The binder covers a patch of an Anthocerotibacteraceae resolvase where a largely polar helix lies beside a looping stretch rich in tryptophan, leucine and valine.

Target sequence: MPCYLGFDPGTVKCGLAAVRAGQVLVRAVVPMAEALPWVTQAVREFGMAGLVLGNQTGSRSWQVRLQTEFPELPIHLVDERYSSQEARLRYWDFYPARWQGWLPRSLRVVPTPYDDVVAVVLVERFLAQSTLSSV

The starting design, an 88-residue minibinder, meets this surface with its second and third helices: QSRRYYRRRAQRIFDRFERELRRRLGDRLYNQFNRLLSRNKDQIFDMYFPDEYEDYDEEDFRELERYAEEYRRELFRFADRFARRMRQ

Co-folded model of the target and the binder:
Amino acid sequence: MPCYLGFDPGTVKCGLAAVRAGQVLVRAVVPMAEALPWVTQAVREFGMAGLVLGNQTGSRSWQVRLQTEFPELPIHLVDERYSSQEARLRYWDFYPARWQGWLPRSLRVVPTPYDDVVAVVLVERFLAQSTLSSV
Amino acid sequence: QSRRYYRRRAQRIFDRFERELRRRLGDRLYNQFNRLLSRNKDQIFDMYFPDEYEDYDEEDFRELERYAEEYRRELFRFADRFARRMRQ
Repeated sequence: MPCYLGFDPGTVKCGLAAVRAGQVLVRAVVPMAEALPWVTQAVREFGMAGLVLGNQTGSRSWQVRLQTEFPELPIHLVDERYSSQEARLRYWDFYPARWQGWLPRSLRVVPTPYDDVVAVVLVERFLAQSTLSSV
Repeated sequence: QSRRYYRRRAQRIFDRFERELRRRLGDRLYNQFNRLLSRNKDQIFDMYFPDEYEDYDEEDFRELERYAEEYRRELFRFADRFARRMRQ
């Protein structure tokens, strides 16, 4: 079963997620300085069929850096527009609602960084578009 | 410029949601409901239409409208539950 790594880079923090067969194995929000070590560990632990990256501004420099650091790891770009909005709804699949549990998801405010959930959304988008393409 | 234009359009859409909600609940229940959620509503608007410096285009706006319509559906569903509980 192939495992894919989602990466949502930011200026201070980034989101990372390892997904196999629709299951999130691990996810994290980490400082940018820890991004490459985290990717290295995930590749070693799970074996990655590819890394999924959003296709917006800043992604190109990361694509080059990731290709340099992981030349054997395929990099896939996906449309990341509105991924933050989608992730704000998906957040509650991964985090407890706590005092907002009485509210529907659309009425809740996400209380913490959710870059990890964005990373999950990116992988899910990649897998959805790959279903339309032959393996 | 285009961000300011689209944010203004978004504000008009959310203002329409509030007018519809007030008609649905009546003034008294609407004021009680709005006190409960006014902070959440403000933050939700910023989540859907952030004050970032990226340009929107019409396609971007249509996609964000889809998320806003889901919000409207959930808001009205929740308002109905609130109104039932206030009668108990």

All structures and outcomes here are a model's predictions, and none has been checked by experiment. Every mutation is in the binder, and each mutant is made from and compared with the baseline, the best design so far.

## Mutant 1

What does L36V/D60E/E63I do to the starting design?

It scores below the baseline. Originally, binder Leu36 rests on target Trp102, while binder Asp60 and Glu63 lie against target Tyr82. Asp60 also hydrogen-bonds to that tyrosine and forms a salt bridge with target Arg81. The mutant cannot be placed reliably, and no single mutation can be blamed.

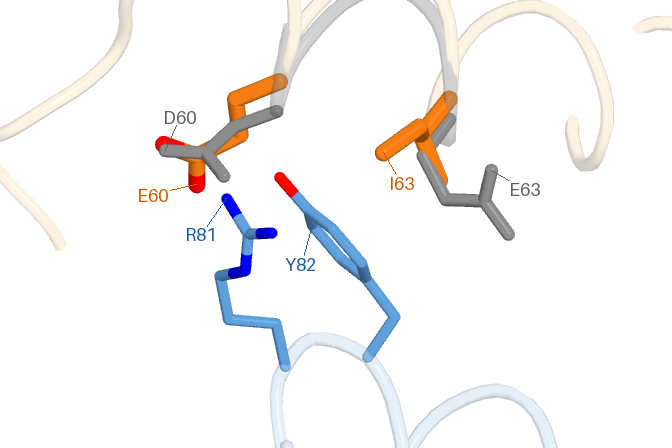
D60E and E63I near target Arg81 and Tyr82, with old side chains gray, new ones orange and target residues blue. Only one of the repeated predictions is pictured each time, with dashes for its possible hydrogen bonds; the text goes by what most predictions agree on, which may be fewer bonds.

## Mutant 2

How does Y67I, in helix 3, compare?

It scores about level with the baseline and is not kept. Binder Tyr67 lies across target Gln85, Glu86 and Leu89, whereas isoleucine finds no lasting partner. Some packing on target Tyr82 and Pro104 also goes. The ring's contacts appear dispensable here.

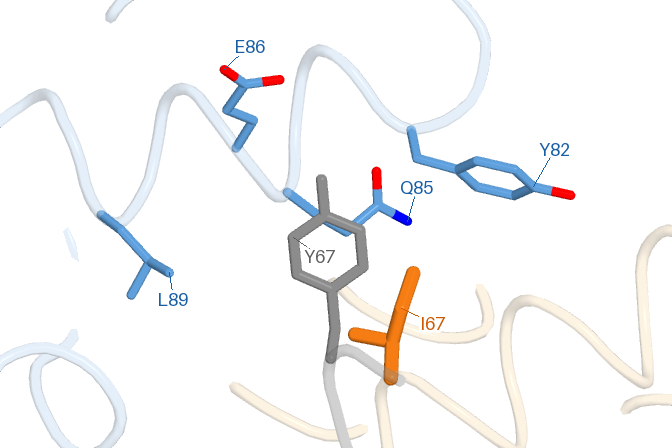
Y67I beside target Tyr82, Gln85, Glu86 and Leu89.

## Mutant 3

What follows from I44R, in helix 2?

The mutation is expected to hurt. Binder Ile44 sits against target Leu107, and with arginine the model finds no convincing arrangement. A long, charged side chain probably suits this hydrophobic spot poorly.

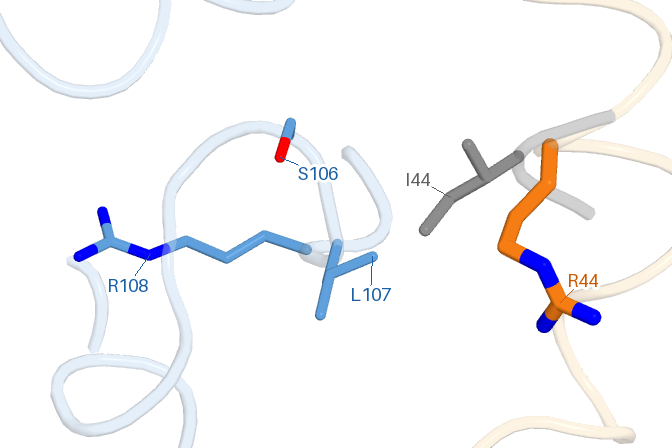
I44R near target Ser106, Leu107 and Arg108.

## Mutant 4

How does I44W/E70V/E74L fare?

The modelled interface deteriorates. In the baseline, binder Ile44 meets target Leu107, binder Glu70 grazes target Ser106, and binder Glu74 rests on target Pro104 and Ser106. Tryptophan may be too bulky at 44, but the mutant's placement is uncertain and the mutations' effects cannot be separated.

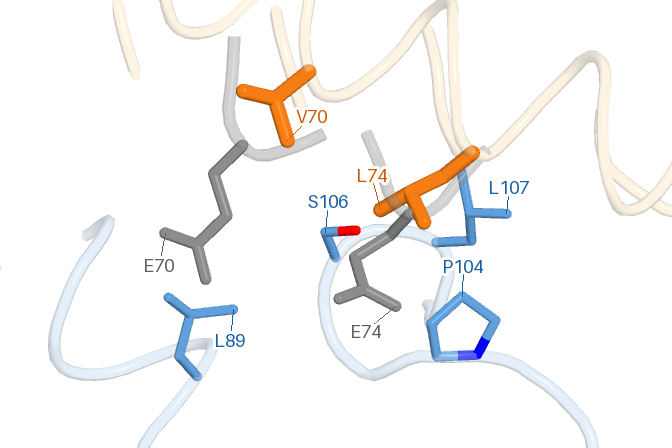
E74L and E70V with target Leu89, Pro104, Ser106 and Leu107.

## Mutant 5

What is the effect of Y71I, in helix 3?

By the model, this mutant is less likely to bind. Binder Tyr71 covers target Ser106 and Leu107, and isoleucine yields no dependable complex. The shorter, branched side chain may fail to reach across that surface.

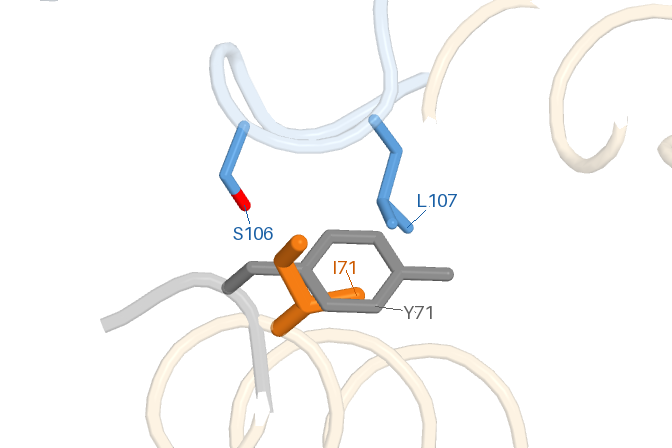
Y71I beside target Ser106 and Leu107.

## Mutant 6

Where does I44Y/E63L/L64V stand?

It scores below the baseline. The replaced residues all provide packing: Ile44 on target Leu107, Glu63 on target Tyr82, and Leu64 on target Tyr82 and Gln85. With no trustworthy new pose, crowding at 44 is only a guess, though it fits the arginine and tryptophan mutants too.

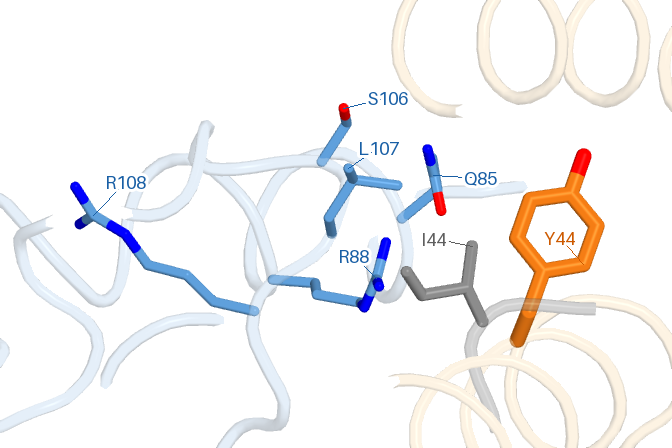
I44Y among target Gln85, Arg88, Ser106, Leu107 and Arg108.

## Mutant 7

Does E70M, in helix 3, change the prediction?

It makes little difference, so the baseline stays. Like glutamate, methionine only brushes target Ser106, and it also skims target Leu89. Binder Leu64 loses its packing on target Tyr82 and Gln85. Hydrophobicity alone seems to offer little at 70.

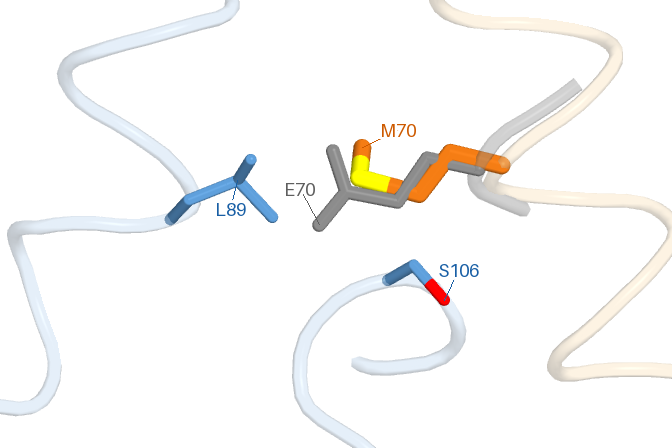
E70M near target Leu89 and Ser106.

## Mutant 8

What comes of D60N/E70L/L75A?

Together these are expected to hurt. Asparagine removes the charge that binder Asp60 pairs with target Arg81, leucine replaces a glancing neighbor of target Ser106, and alanine truncates a side chain resting on target Leu107. Lost hydrophobic packing is a plausible cause, but the new complex is too uncertain to tell.

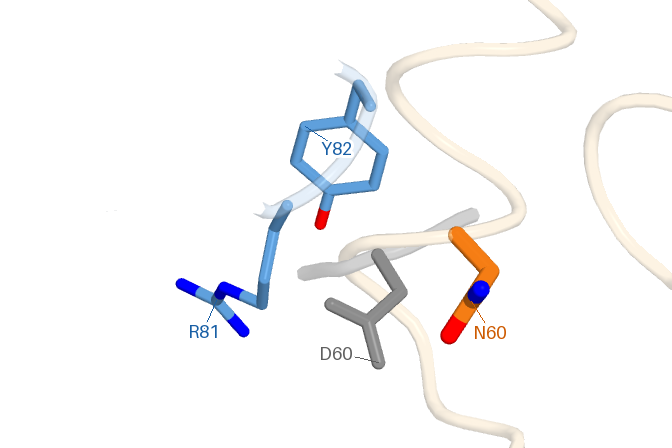
D60N, laid onto the earlier design's pose, with target Arg81 and Tyr82.

## Mutant 9

How does the model judge N40M/E59Y/F78Y?

The mutant scores below the baseline. Beforehand, binder Asn40 hydrogen-bonds to the backbone of target Leu107, binder Glu59 pairs with target Arg81, and binder Phe78 nestles among target Trp102, Leu103, Pro104 and Leu107. Losing polar partners or burying a hydroxyl could each be costly, and no reliable pose distinguishes them.

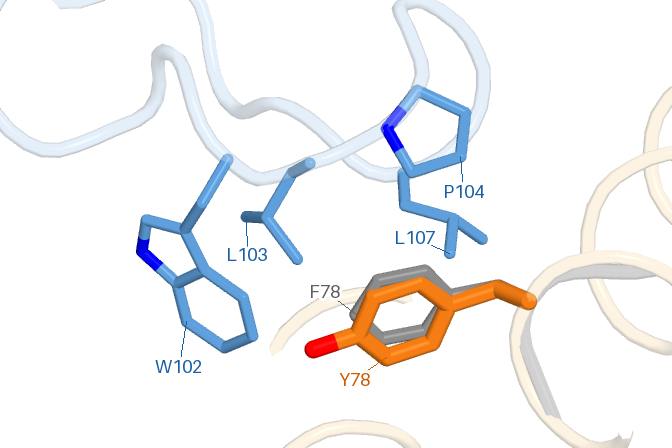
F78Y, laid onto the earlier design's pose, with target Trp102, Leu103, Pro104 and Leu107.

## Mutant 10

What is the effect of E70N?

The modelled interface improves greatly, and this becomes the baseline. Where glutamate hardly reaches target Ser106, asparagine hydrogen-bonds to it. Since methionine changes little, a short, polar amide probably matters more than simply removing charge.

Elsewhere, binder Arg39 settles on target Trp99, binder Asn40 bonds to target Gln100, and binder Tyr48 bonds to the backbone of target Ser106. Some packing on target Gln85, Glu86 and Leu103 is given up.

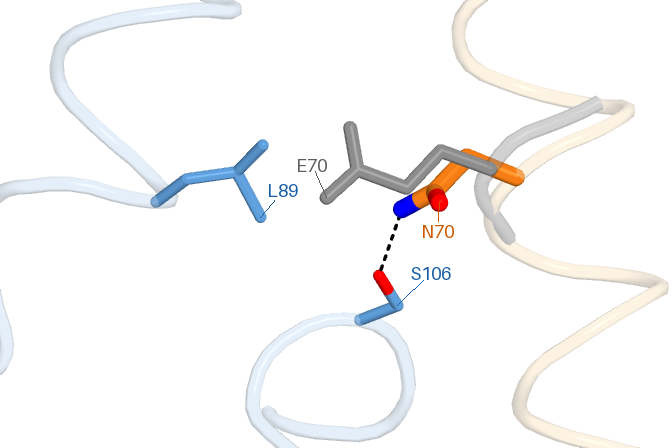
E70N near target Leu89 and Ser106.

## Mutant 11

With Asn70 in the binder, what does Y67E do?

It scores far below the baseline. Binder Tyr67 lies on target Gln85 and Leu89, and the glutamate version cannot be docked with confidence. Given that isoleucine is tolerated earlier, a charge poorly accommodated in this setting may matter more than the missing ring.

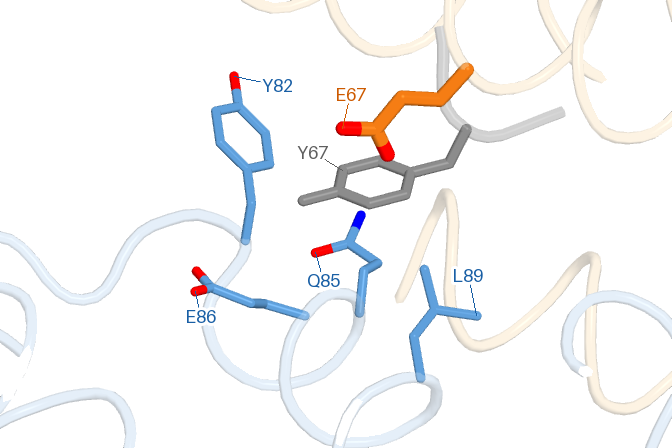
Y67E beside target Tyr82, Gln85, Glu86 and Leu89.

## Mutant 12

How does Q43M/Y67F/R81S compare?

The modelled interface deteriorates sharply. Binder Met43 keeps glutamine's contact with target Val109, binder Phe67 holds target Gln85 but trades Leu89 for Tyr82, and binder Ser81 loses arginine's faint touch on target Pro104. The contacts gained by binder Arg39, Asn40 and Tyr48 in mutant 10 disappear, which may explain why mild substitutions cost so much.

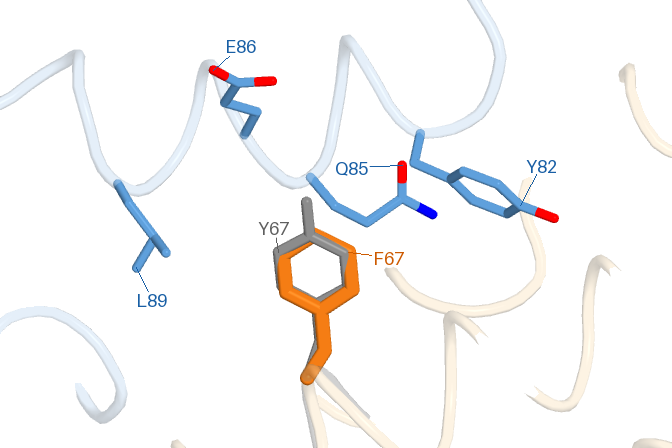
Y67F with target Tyr82, Gln85, Glu86 and Leu89.

## Mutant 13

What comes of M47Q/R66H/Y67E?

It scores above the baseline, and all three mutations carry forward. Binder Met47 leans on target Arg88 and Val109; glutamine stays against Arg88 and hydrogen-bonds to the backbone of target Arg108 and Val110. Binder His66 reaches target Tyr82, where arginine had no stable partner. Binder Glu67 gives up target Leu89 but bonds through its backbone to target Gln85 and forms a salt bridge with target Arg88. Binder Asp60 loses its own salt bridge.

Y67E alone scores poorly, so its value seems to depend on its companions, perhaps because Gln47 helps position target Arg88.

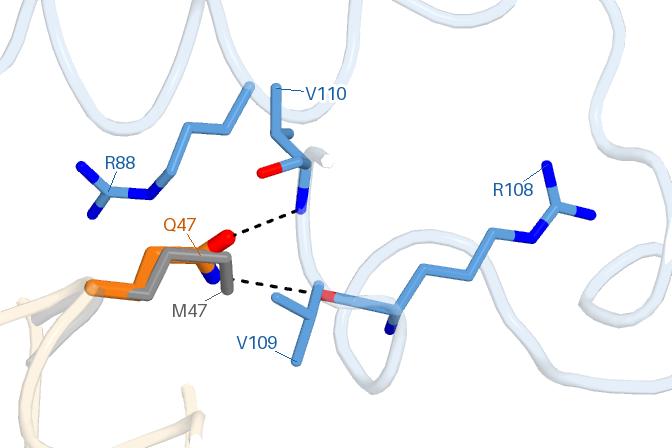
M47Q with target Arg88, Arg108, Val109 and Val110, the old binder laid onto the new pose.

## Mutant 14

Where does N40F/Y48I/E67N stand?

It is much less likely to bind, by the model. Binder Phe40 adds packing on target Leu103 but forfeits asparagine's hydrogen bonds to target Gln100 and Leu107. Binder Asn67 still touches target Gln85, without glutamate's hydrogen bond or salt bridge. Binder position 48 makes only light contact either way, so the polar losses are the likelier cause.

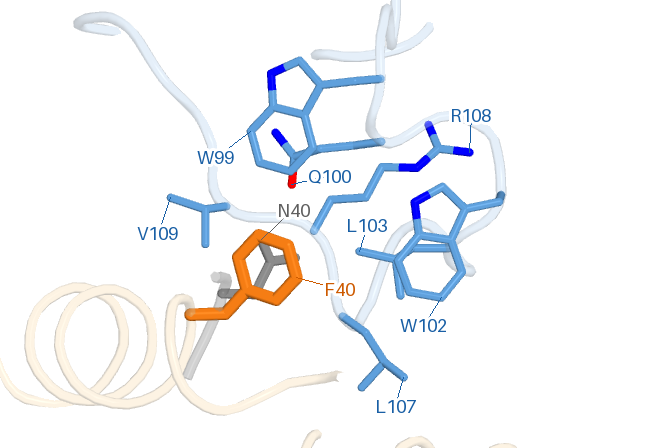
N40F among target Trp99, Gln100, Trp102, Leu103, Leu107, Arg108 and Val109.

## Mutant 15

How does L37M/D60S/R62E fare?

The combination is expected to help and becomes the baseline. Binder Leu37 only skims target Trp102 and Leu103, whereas the longer, flexible methionine settles against Leu103. Binder positions 60 and 62 have no persistent target contact before or after, and binder Asn40 loses its bond to target Leu107. The new packing could explain the gain, but no mutant isolates it.

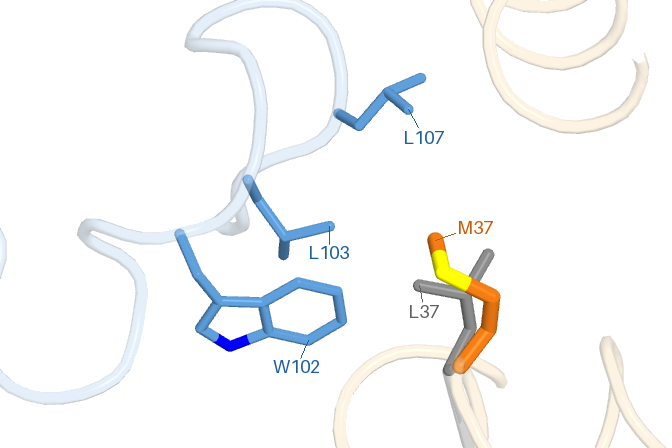
L37M near target Trp102, Leu103 and Leu107.

## Mutant 16

What follows from R39W, in helix 2?

The mutant scores far below the baseline. Binder Arg39 lies against target Trp99, a pairing that can offer cation–π attraction, while tryptophan finds no lasting contact. Neighboring binder Asn40 also lets go of target Trp99, Gln100 and Val109, suggesting that arginine helps hold this loop against the helix.

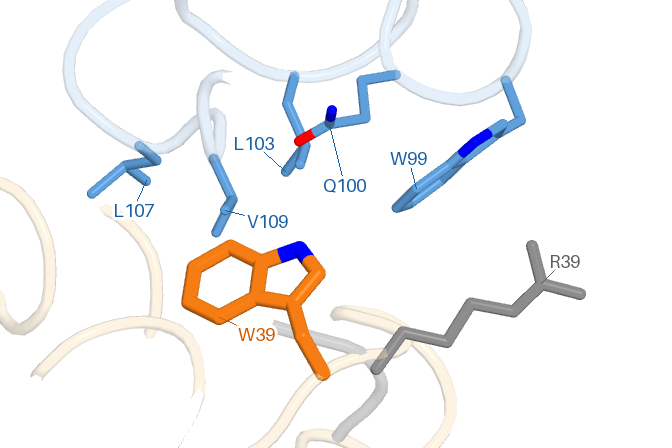
R39W with target Trp99, Gln100, Leu103, Leu107 and Val109.

## Mutant 17

What does Y71A do?

It is expected to hurt badly. Binder Tyr71 presses on target Leu107, while alanine merely grazes target Ser106. Binder Asn40, Ile44 and Tyr48 gain contacts nearby, yet these apparently cannot compensate. As with Y71I, the result suggests a need for the large ring.

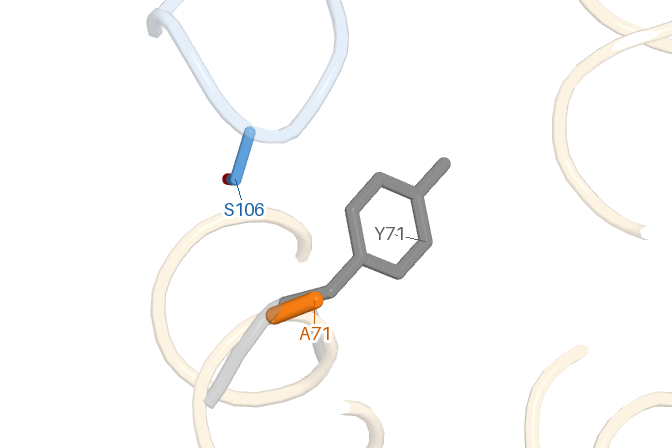
Y71A near target Ser106, the old binder laid onto the new pose.

## Mutant 18

How does the model judge L36V/Q47E/E67T?

The modelled interface deteriorates greatly, and the binder shifts. Its Val36 retains target Trp102 and adds Leu103. Its Glu47 bonds to target Ser84 and Tyr114 instead of the backbone of Arg108 and Val110, and its Thr67 touches target Gln85 but has no salt bridge to Arg88. Glutamate lacks glutamine's hydrogen-bond donor and threonine lacks charge, so either could contribute.

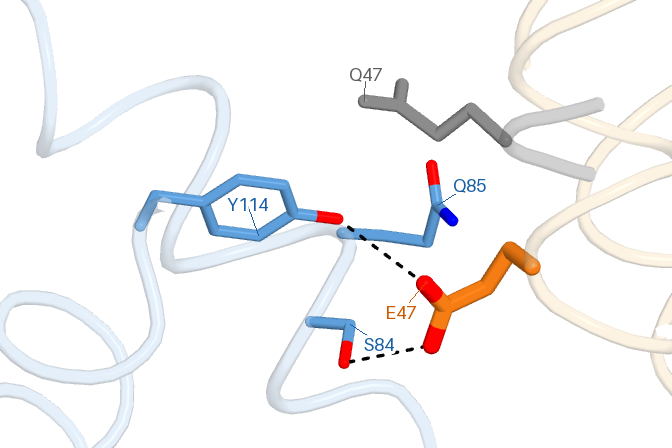
Q47E with target Ser84, Gln85 and Tyr114, the old binder laid onto the new pose.

## What the predictions favor

The best design is mutant 15, which carries L37M/M47Q/D60S/R62E/R66H/Y67E/E70N and scores far above the start, with a confidently predicted interface.

Final sequence: QSRRYYRRRAQRIFDRFERELRRRLGDRLYNQFNRLMSRNKDQIFDQYFPDEYEDYDEESFEELEHEAENYRRELFRFADRFARRMRQ

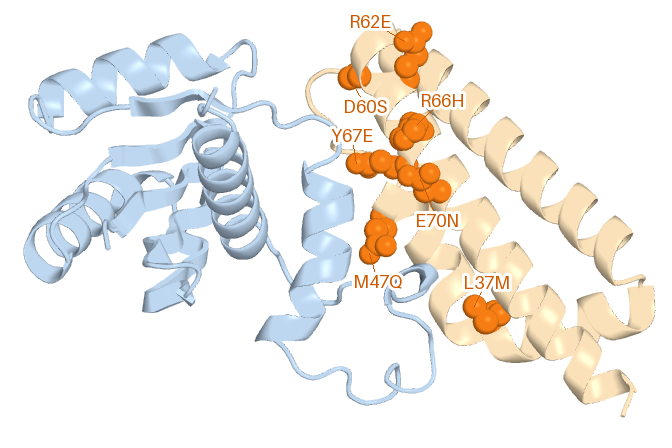
The final complex, with the target pale blue, the binder pale orange and side chains that differ from the start as orange spheres.

Against the target's hydrophobic stretch from Trp102 to Leu107, the predictions favor aromatic binder residues at 71 and 78, supported by nonpolar chains at 36, 37 and 75. Binder Arg39 and Asn40 suit target Trp99 and Gln100, while a moderately sized Ile44 fits beside target Val109.

Around the target's polar helix, they favor matched polar groups: binder Asn70 bonding to target Gln85 in the final design, binder Gln47 reaching the backbone of target Arg108 and Val110, and binder Glu67 pairing with target Arg88. That glutamate is favored only in the company of binder Gln47 and His66.

The predictions argue against shrinking binder Tyr71, putting tryptophan at 39 or placing arginine at 44. Less directly, combined mutations also warn against bulky rings at 44 and against giving up the amides at 40 and 47 or the established salt bridge at 67.